# Substitutions in an antibody Fv modelled against a universal stress protein

The target was a universal stress protein from an Acidimicrobiales bacterium.

Target sequence: MYKQIVVGYDGSDRALRAVEEAREMANAFGARMHVVTAIRKNEIHTFGTGSDRRVMTDAEIAHGQLDELSRDMGHVDVSTAVVEGTPAAQLVKEAKTVDADVIVVGNKNVQGLSSVLGSVAKDVAHSAPCAVLIAKTA

Starting Fv, with each chain numbered sequentially: VH: EVQLVESGGGLVQPGGSLRLSCAASGFTISSSHMDWVRQAPGKGLEWVADVHLPFDNKIYNQRFKGRFTLSVDRSKNTLYLQMNSLRAEDTAVYYCARDEFWDSNLDYWGQGTLVTVSS VL: DIQMTQSPSSLSASVGDRVTITCKASQDVLYSLAWYQQKPGKAPKLLIYSADNLETGVPSRFSGSGSGTDFTLTISSLQPEDFATYYCQQNWDGLFTFGQGTKVEIK

Predicted structure:
């Protein structure tokens, strides 16, 4: 029985569909969700001028977007992580960290009648410590 | 169909500046990674910079040490590369490319725009 | 920084030949390795991603193999349109690093 679900989120509409799939699955099993965003570099950004000046890191910006996302999850218990590195490596690492039962990843958009696995889905499926579910996001 | 069209290349003197544009169609760049890759005449490919637009996460090849800056106009679906303090070794064809972050590859490329830096 | 070294730098082959190009990473890059084809005056074209996945529309005579530090691009039966320069590229560390290229020429 699934109790801990990991899903990747990169801010795209396709990733949002994968998150919705994971949410429905979490609802059905009474599982927790762990939503993971990978960023390449965590840099500092300055907004505004004078007294309106604000300073945020890339990680803080991504966390803000994940916090918004998590508010739409209903009764599902959601945790989030912003990690630096490649998506596949970080999804696998986070899955080990939270003792995940399944990693949910999206498929590559296809032309014609079939879907193919993207690089992240393939790398995750090869290295995952648990089950991998390919969400149809195209 | 996905299309990337670079523009803004040309002849510029050493120490000069130039802004390259990459107009995208067939997809919304706001949901993507976008990259610049250059190629000097007769040489190999060299990565310049990448931006992950959903989180505005930018990374640059350290070889350019702050001389090059990415920016984006989301309303025009256009990526820019501001190049300052240009040197002769910056002479190259500059390509704009799409990086599907979850795929870790450059699946669509523009035709390139030539930048020539000479006195 | 991760360095990518291709071998050979160039090769000459005839139509129908089996061609093998290797790419070695200075550090483990898992499966985060792509291959590109570039013809003179044209932009690069993605052939292989994630070490061994064929990009849509790429002929099945192209194949990729390897993981970690050692990767191979194979053309099983070289065609006239395959005379080009080939590049490998890693993205495991979030930086794109290209190999120096391998030029495949008509014998």
């Amino acid at each position: 029985m699934y109790k801990q679900i990991v899903v990747g989120y990169d801010g795209s509409d396709r990733a949002l569909r994968a998150v919705e799939e994971a949410r429905e699955m979490a609802n059905a099993f009474g599982a927790r969700m762990h939503v993971v965003t990978a960023i390449r570099k965590n840099e500092i950004h300055t907004f505004g001028t004078g007294s309106d000046r604000r300073v945020m890191t890339d990680a803080e910006i991504a966390h803000g977007q994940l916090d918004e996302l998590s508010r739409d999850m209903g009764h599902v218990d959601v945790s989030t992580a912003v990690v630096e590195g490649t998506p596949a490596a970080q999804l696998v690492k986070e899955a080990k960290t939270v003792d995940a039962d399944v990693i949910v990843v999206g498929n590559k958009n296809v032309q014609g009648l079939s879907s193919v696995l993207g690089s992240v889905a393939k790398d995750v499926a090869h290295s995952a410590p648990c089950a991998v579910l390919i969400a149809k996001t195209a | 169909e996905v299309q990337l069209v670079e523009s803004g290349g040309g002849l510029v003197q050493p120490g000069g500046s130039l802004r390259l544009s990459c107009a995208a169609s067939g997809f919304t760049i706001s949901s993507s990674h976008m990259d610049w890759v250059r190629q000097a005449p007769g040489k190999g490919l060299e990565w310049v910079a990448d931006v992950h637009l959903p989180f505005d996460n930018k990374i640059y090849n350290q070889r350019f040490k702050g001389r090059f800056t990415l920016s984006v106009d989301r309303s025009k679906n256009t990526l820019y590369l501001q190049m300052n303090s240009l040197r002769a070794e910056d002479t190259a064809v500059y390509y704009c490319a799409r990086d599907e972050f979850w795929d870790s590859n450059l699946d669509y490329w523009g035709q390139g725009t030539l930048v020539t830096v000479s006195s | 920084d991760i360095q990518m070294t291709q071998s050979p730098s160039s090769l000459s082959a005839s139509v129908g030949d089996r061609v093998t190009i290797t790419c070695k990473a200075s550090q483990d890059v898992l499966y985060s390795l792509a291959w590109y084809q570039q013809k003179p005056g044209k932009a690069p074209k993605l052939l292989i991603y994630s070490a061994d996945n064929l990009e849509t529309g790429v002929p099945s005579r192209f194949s990729g193999s390897g993981s970690g530090t050692d990767f191979t691009l194979t053309i099983s039966s070289l065609q006239p349109e395959d005379f080009a320069t080939y590049y490998c590229q890693q993205n495991w560390d979030g930086l794109f690093t290209f190999g120096q290229g391998t030029k495949v020429e008509i014998k």

All structures and outcomes described here were computed rather than measured.

## Heavy E100W + heavy W102V + light D52A

This combination was predicted to weaken binding. In the parent sequence, heavy W102 lay against target G8, Y9, D10, P87, L91 and V120, light D52 formed a salt bridge with target K122, and heavy E100 only grazed the target. Valine offers much less surface than tryptophan and alanine cannot pair with lysine, but the variant had no reliable pose in which to examine either loss.

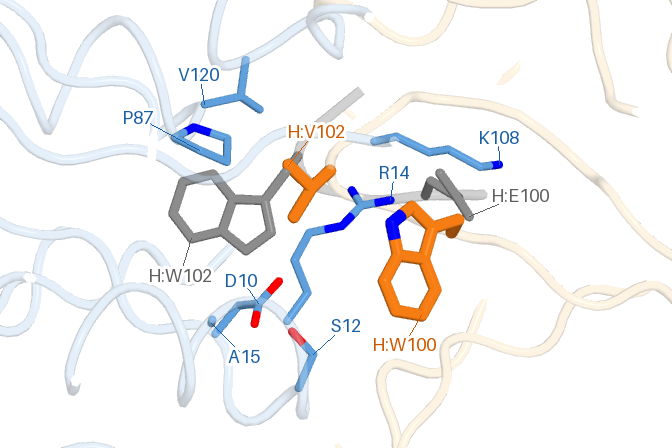
Heavy W102V and E100W near target D10, R14, P87 and V120, with old side chains gray, new ones orange and target residues blue. Only one of the repeated predictions is pictured each time, with dashes for its possible hydrogen bonds; only those that persist from model to model count as bonds in the text.

## Heavy D50L + light Y31K + light E55D

Scoring this variant suggested poorer binding. Heavy D50 had formed a salt bridge with target R40, light E55 had formed another with target K108, and light Y31 had rested on target H126. Removing one acid and shortening the other may have disrupted the pairing, although the new pose was too uncertain to tell.

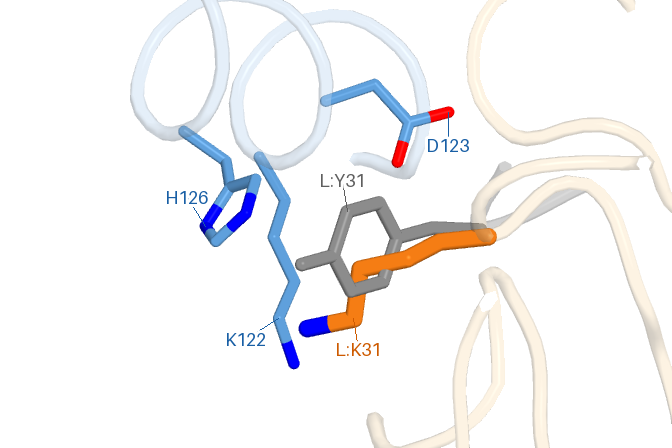
Light Y31K near target K122, D123 and H126, with the variant laid onto the earlier pose.

## Heavy P54I + heavy D56N + light N53Y

These substitutions yielded a binder expected to grip less firmly than the parent. Heavy P54 had sat against target G11, its backbone hydrogen-bonded to target Q65, while heavy D56 made little contact and light N53 hydrogen-bonded to target K122. Losing proline could have loosened CDR-H2, but no dependable complex emerged to support this.

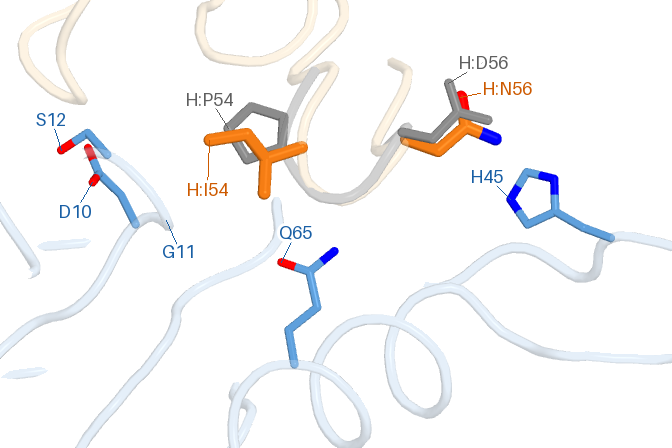
Heavy P54I and D56N near target G11, H45 and Q65.

## Light S50E + light G94P

Predicted affinity was essentially neither gained nor lost, and the parent was retained. Like the serine, light E50 lay against target S119 and K122. It added hydrogen bonds to both but brought a negative charge close to target D123, which may have offset the gain. Light P94 packed against target R40, which glycine had scarcely reached.

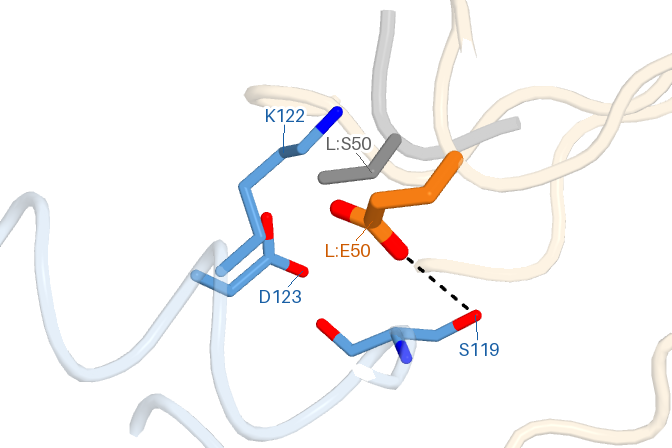
Light S50E beside target S119, K122 and D123.

## Heavy N57R + heavy W102L

Judged against the parent, this variant's modelled hold was looser. Heavy N57 had hydrogen-bonded to target D58 and to the backbone of target R40 and K41. Arginine might have sat poorly by those basic residues, and leucine lacked the broad aromatic face of heavy W102. With no trustworthy pose, the two effects could not be separated.

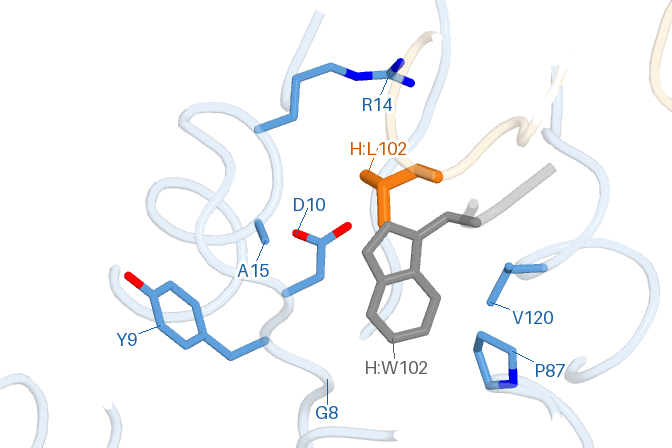
Heavy W102L near target Y9, D10, P87 and V120.

## Light Y31N + light N53D

This pair weakened predicted binding. It removed the ring of light Y31 from target H126 and placed an acid where light N53 had hydrogen-bonded to target K122. Although aspartate can pair with lysine, the variant could not be placed confidently, and the cause remained unclear.

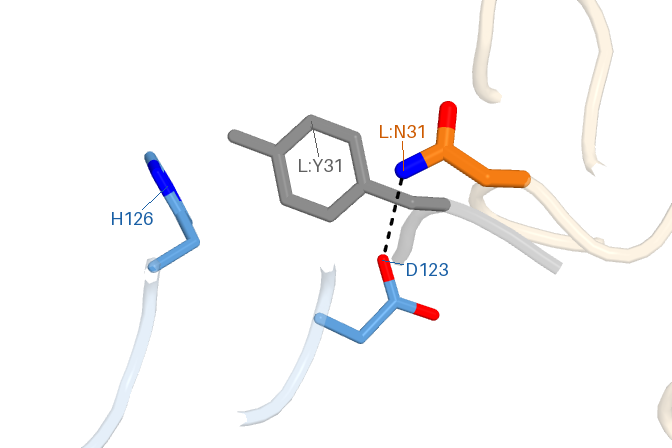
Light Y31N near target D123 and H126.

## Light D93S

Scoring light D93S suggested far better binding, and the variant became the parent sequence. Both aspartate and serine only brushed target T86, but the neighbouring light W92 now packed against that threonine and hydrogen-bonded to it through its backbone. The gain belonged to this substitution alone and was probably indirect, with a smaller, uncharged side chain letting CDR-L3 settle against the target.

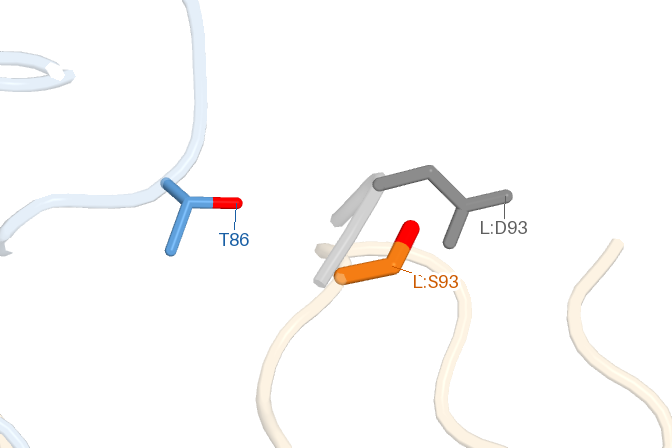
Light D93S beside target T86.

## Heavy F55I + light S32T + light Y49F

The resulting binder was predicted to grip far less firmly. In the parent, heavy F55 covered target Y9, D10, G11, T37, A62 and Q65, light S32 hydrogen-bonded to target D123, and light Y49 lay on target K108 and V116. Branched isoleucine may have been a poor replacement for a flat ring, though the pose was unresolved and no substitution was tested alone.

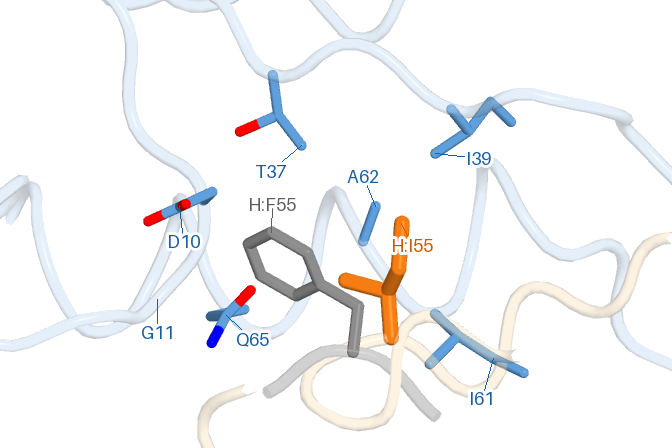
Heavy F55I near target D10, G11, T37, A62 and Q65.

## Heavy S31F + light T56H

As a result of this pair, computed affinity was lost. Heavy F31, like the serine, barely reached target S12 and D13. Light H56 packed on target L113, whereas threonine had skimmed target V110 and Q111. Heavy F55 meanwhile lost contact with target G11, so the added bulk at the periphery may have disturbed more central packing.

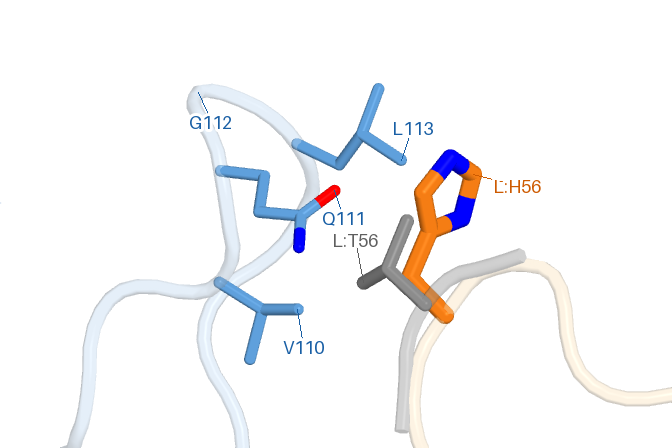
Light T56H near target V110, Q111 and L113.

## Heavy N57F + heavy I59H + heavy F101Y

This variant's predicted hold was firmer than the parent's, and all three substitutions were carried forward. Heavy F57 exchanged the hydrogen bonds of asparagine for packing against target I39, D58 and I61, where the isoleucines offered a ring a hydrophobic surface. Heavy H59 left target R40 and K41, lay against target E43 and took over hydrogen bonding to target D58.

Heavy 101 moved from target R14 and G106 to target D10 and R40, and as tyrosine it hydrogen-bonded to the backbone of target A38. Together these gains apparently outweighed several losses, including the bond from heavy P54 to target Q65.

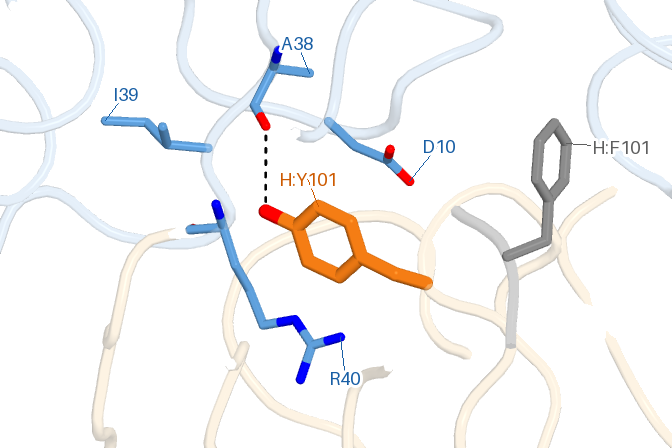
Heavy F101Y near target D10, A38 and R40, with the old binder laid onto the new pose.

## Heavy F55N + light L30Y

These substitutions greatly weakened predicted binding. Heavy N55 only grazed target D10 and Q65, giving up the packing of phenylalanine across target Y9, D10, G11, T37 and Q65. Light 30, previously marginal, made no consistent contact as tyrosine. Loss of the heavy F55 ring was the likelier cause, and a new hydrogen bond from heavy H52 to target D10 did not compensate.

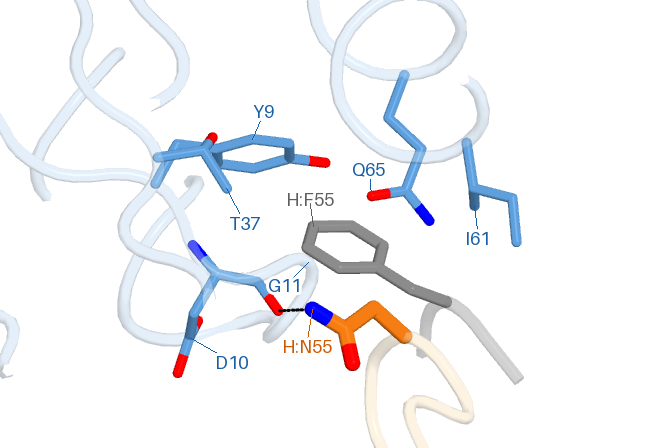
Heavy F55N near target Y9, D10, G11, T37 and Q65.

## Heavy W102F + light Y49F

Scoring this pair suggested better binding, and it was adopted into the parent. Heavy F102 packed on target D10 and S12, giving up the wider footprint of tryptophan and its hydrogen bond to target D10. Light F49 left target S119 for target K108, V110 and V116, a largely nonpolar surface suited to phenylalanine.

Heavy E100 also engaged target R14 and heavy H59 hydrogen-bonded to target R40, while heavy Y101 lost its contacts with target D10 and A38. The smaller ring may have allowed CDR-H3 to rearrange favorably. The presence of light Y49F here also pointed to heavy F55I or light S32T as the source of the earlier large loss.

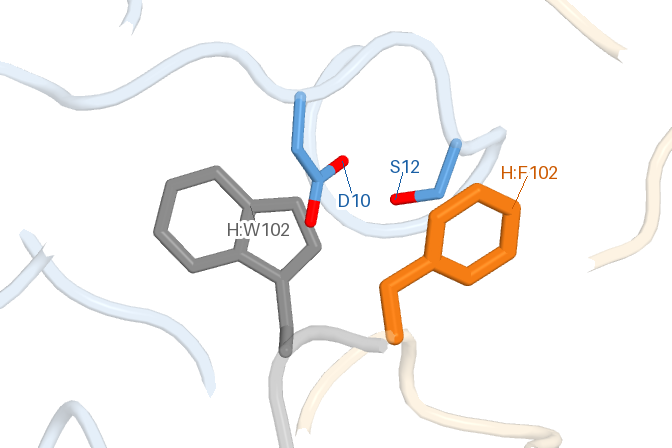
Heavy W102F beside target D10 and S12, with the old binder laid onto the new pose.

## Heavy F55V + heavy Y101R + light G94W

This combination yielded a binder with a less firm modelled grip. Heavy V55 reached only target I61 and Q65, abandoning the patch around target D10. Heavy Y101 had by then come to lie against target R14, K108 and A138, and arginine made no stable contact in its place, possibly because of repulsion from the basic residues. Heavy E100 also lost its hold on target R14. Light W94 packed broadly on target A38, I39, R40 and P87, but this did not rescue the variant.

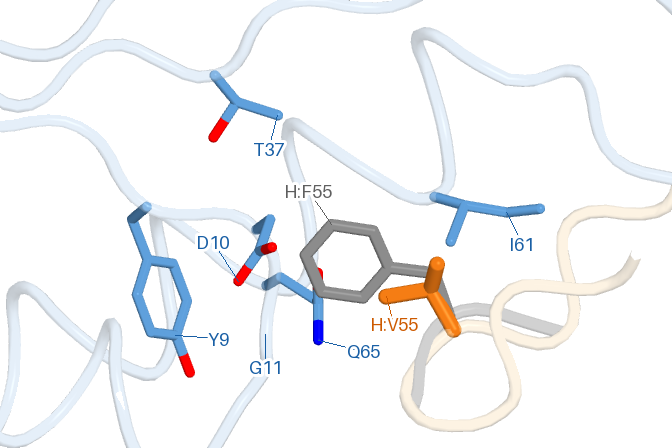
Heavy F55V near target Y9, D10, G11, I61 and Q65.

## Heavy Y101E + light D52E

With these substitutions, predicted affinity was gained, and both were kept. Heavy E101 replaced the tyrosine's packing and its hydrogen bond to the backbone of target N109 with a salt bridge to target R14, taking over that pairing from heavy E100. Light E52 lost the aspartate's salt bridge to target K122 and found no lasting partner.

The pose shifted as well. Heavy S31 hydrogen-bonded to the backbone of target D13, and heavy D103 gave up a salt bridge with target K108 while packing on target P87. The gain may therefore have reflected the overall repositioning as much as the new charge pair.

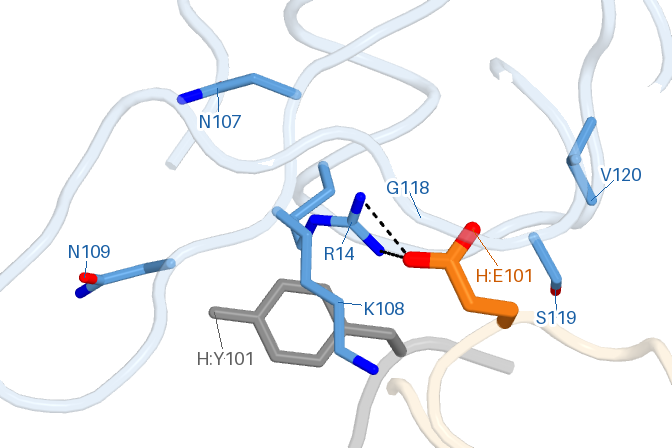
Heavy Y101E near target R14, K108 and N109.

## The final design and the preferences of the target

The last variant was the best overall, with a confidently modelled interface and far better predicted binding than the start. It carried heavy N57F + I59H + F101E + W102F and light Y49F + D52E + D93S.

Final sequence: VH: EVQLVESGGGLVQPGGSLRLSCAASGFTISSSHMDWVRQAPGKGLEWVADVHLPFDFKHYNQRFKGRFTLSVDRSKNTLYLQMNSLRAEDTAVYYCARDEEFDSNLDYWGQGTLVTVSS VL: DIQMTQSPSSLSASVGDRVTITCKASQDVLYSLAWYQQKPGKAPKLLIFSAENLETGVPSRFSGSGSGTDFTLTISSLQPEDFATYYCQQNWSGLFTFGQGTKVEIK

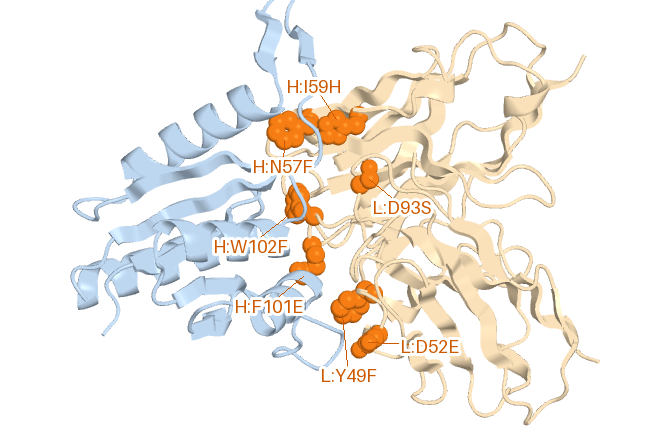
The final complex, with the target pale blue, the binder pale orange and side chains that differ from the start as orange spheres.

The predictions favored an aromatic CDR-H2, with heavy F55 over target Y9, D10, G11 and Q65, heavy F57 against target I39 and I61, and heavy H59 hydrogen-bonding to target D58. Every variant that replaced heavy F55 fared worse, although each carried other substitutions. In CDR-H3, they favored an acid facing target R14 and a ring at heavy 102, where phenylalanine appeared in an improved variant and valine and leucine only in poorer ones.

On the light chain, the clearest preference was for a small, neutral serine over aspartate at position 93. Light E55 paired with target K108 and light S50 hydrogen-bonded to target D123 in the final model, whereas the salt bridge from light 52 to target K122 appeared dispensable.

More tentatively, the predictions argued against non-aromatic residues at heavy 55 and 102, arginine at heavy 57 or 101 near basic target residues, and extra bulk at the peripheral heavy 31 and light 56.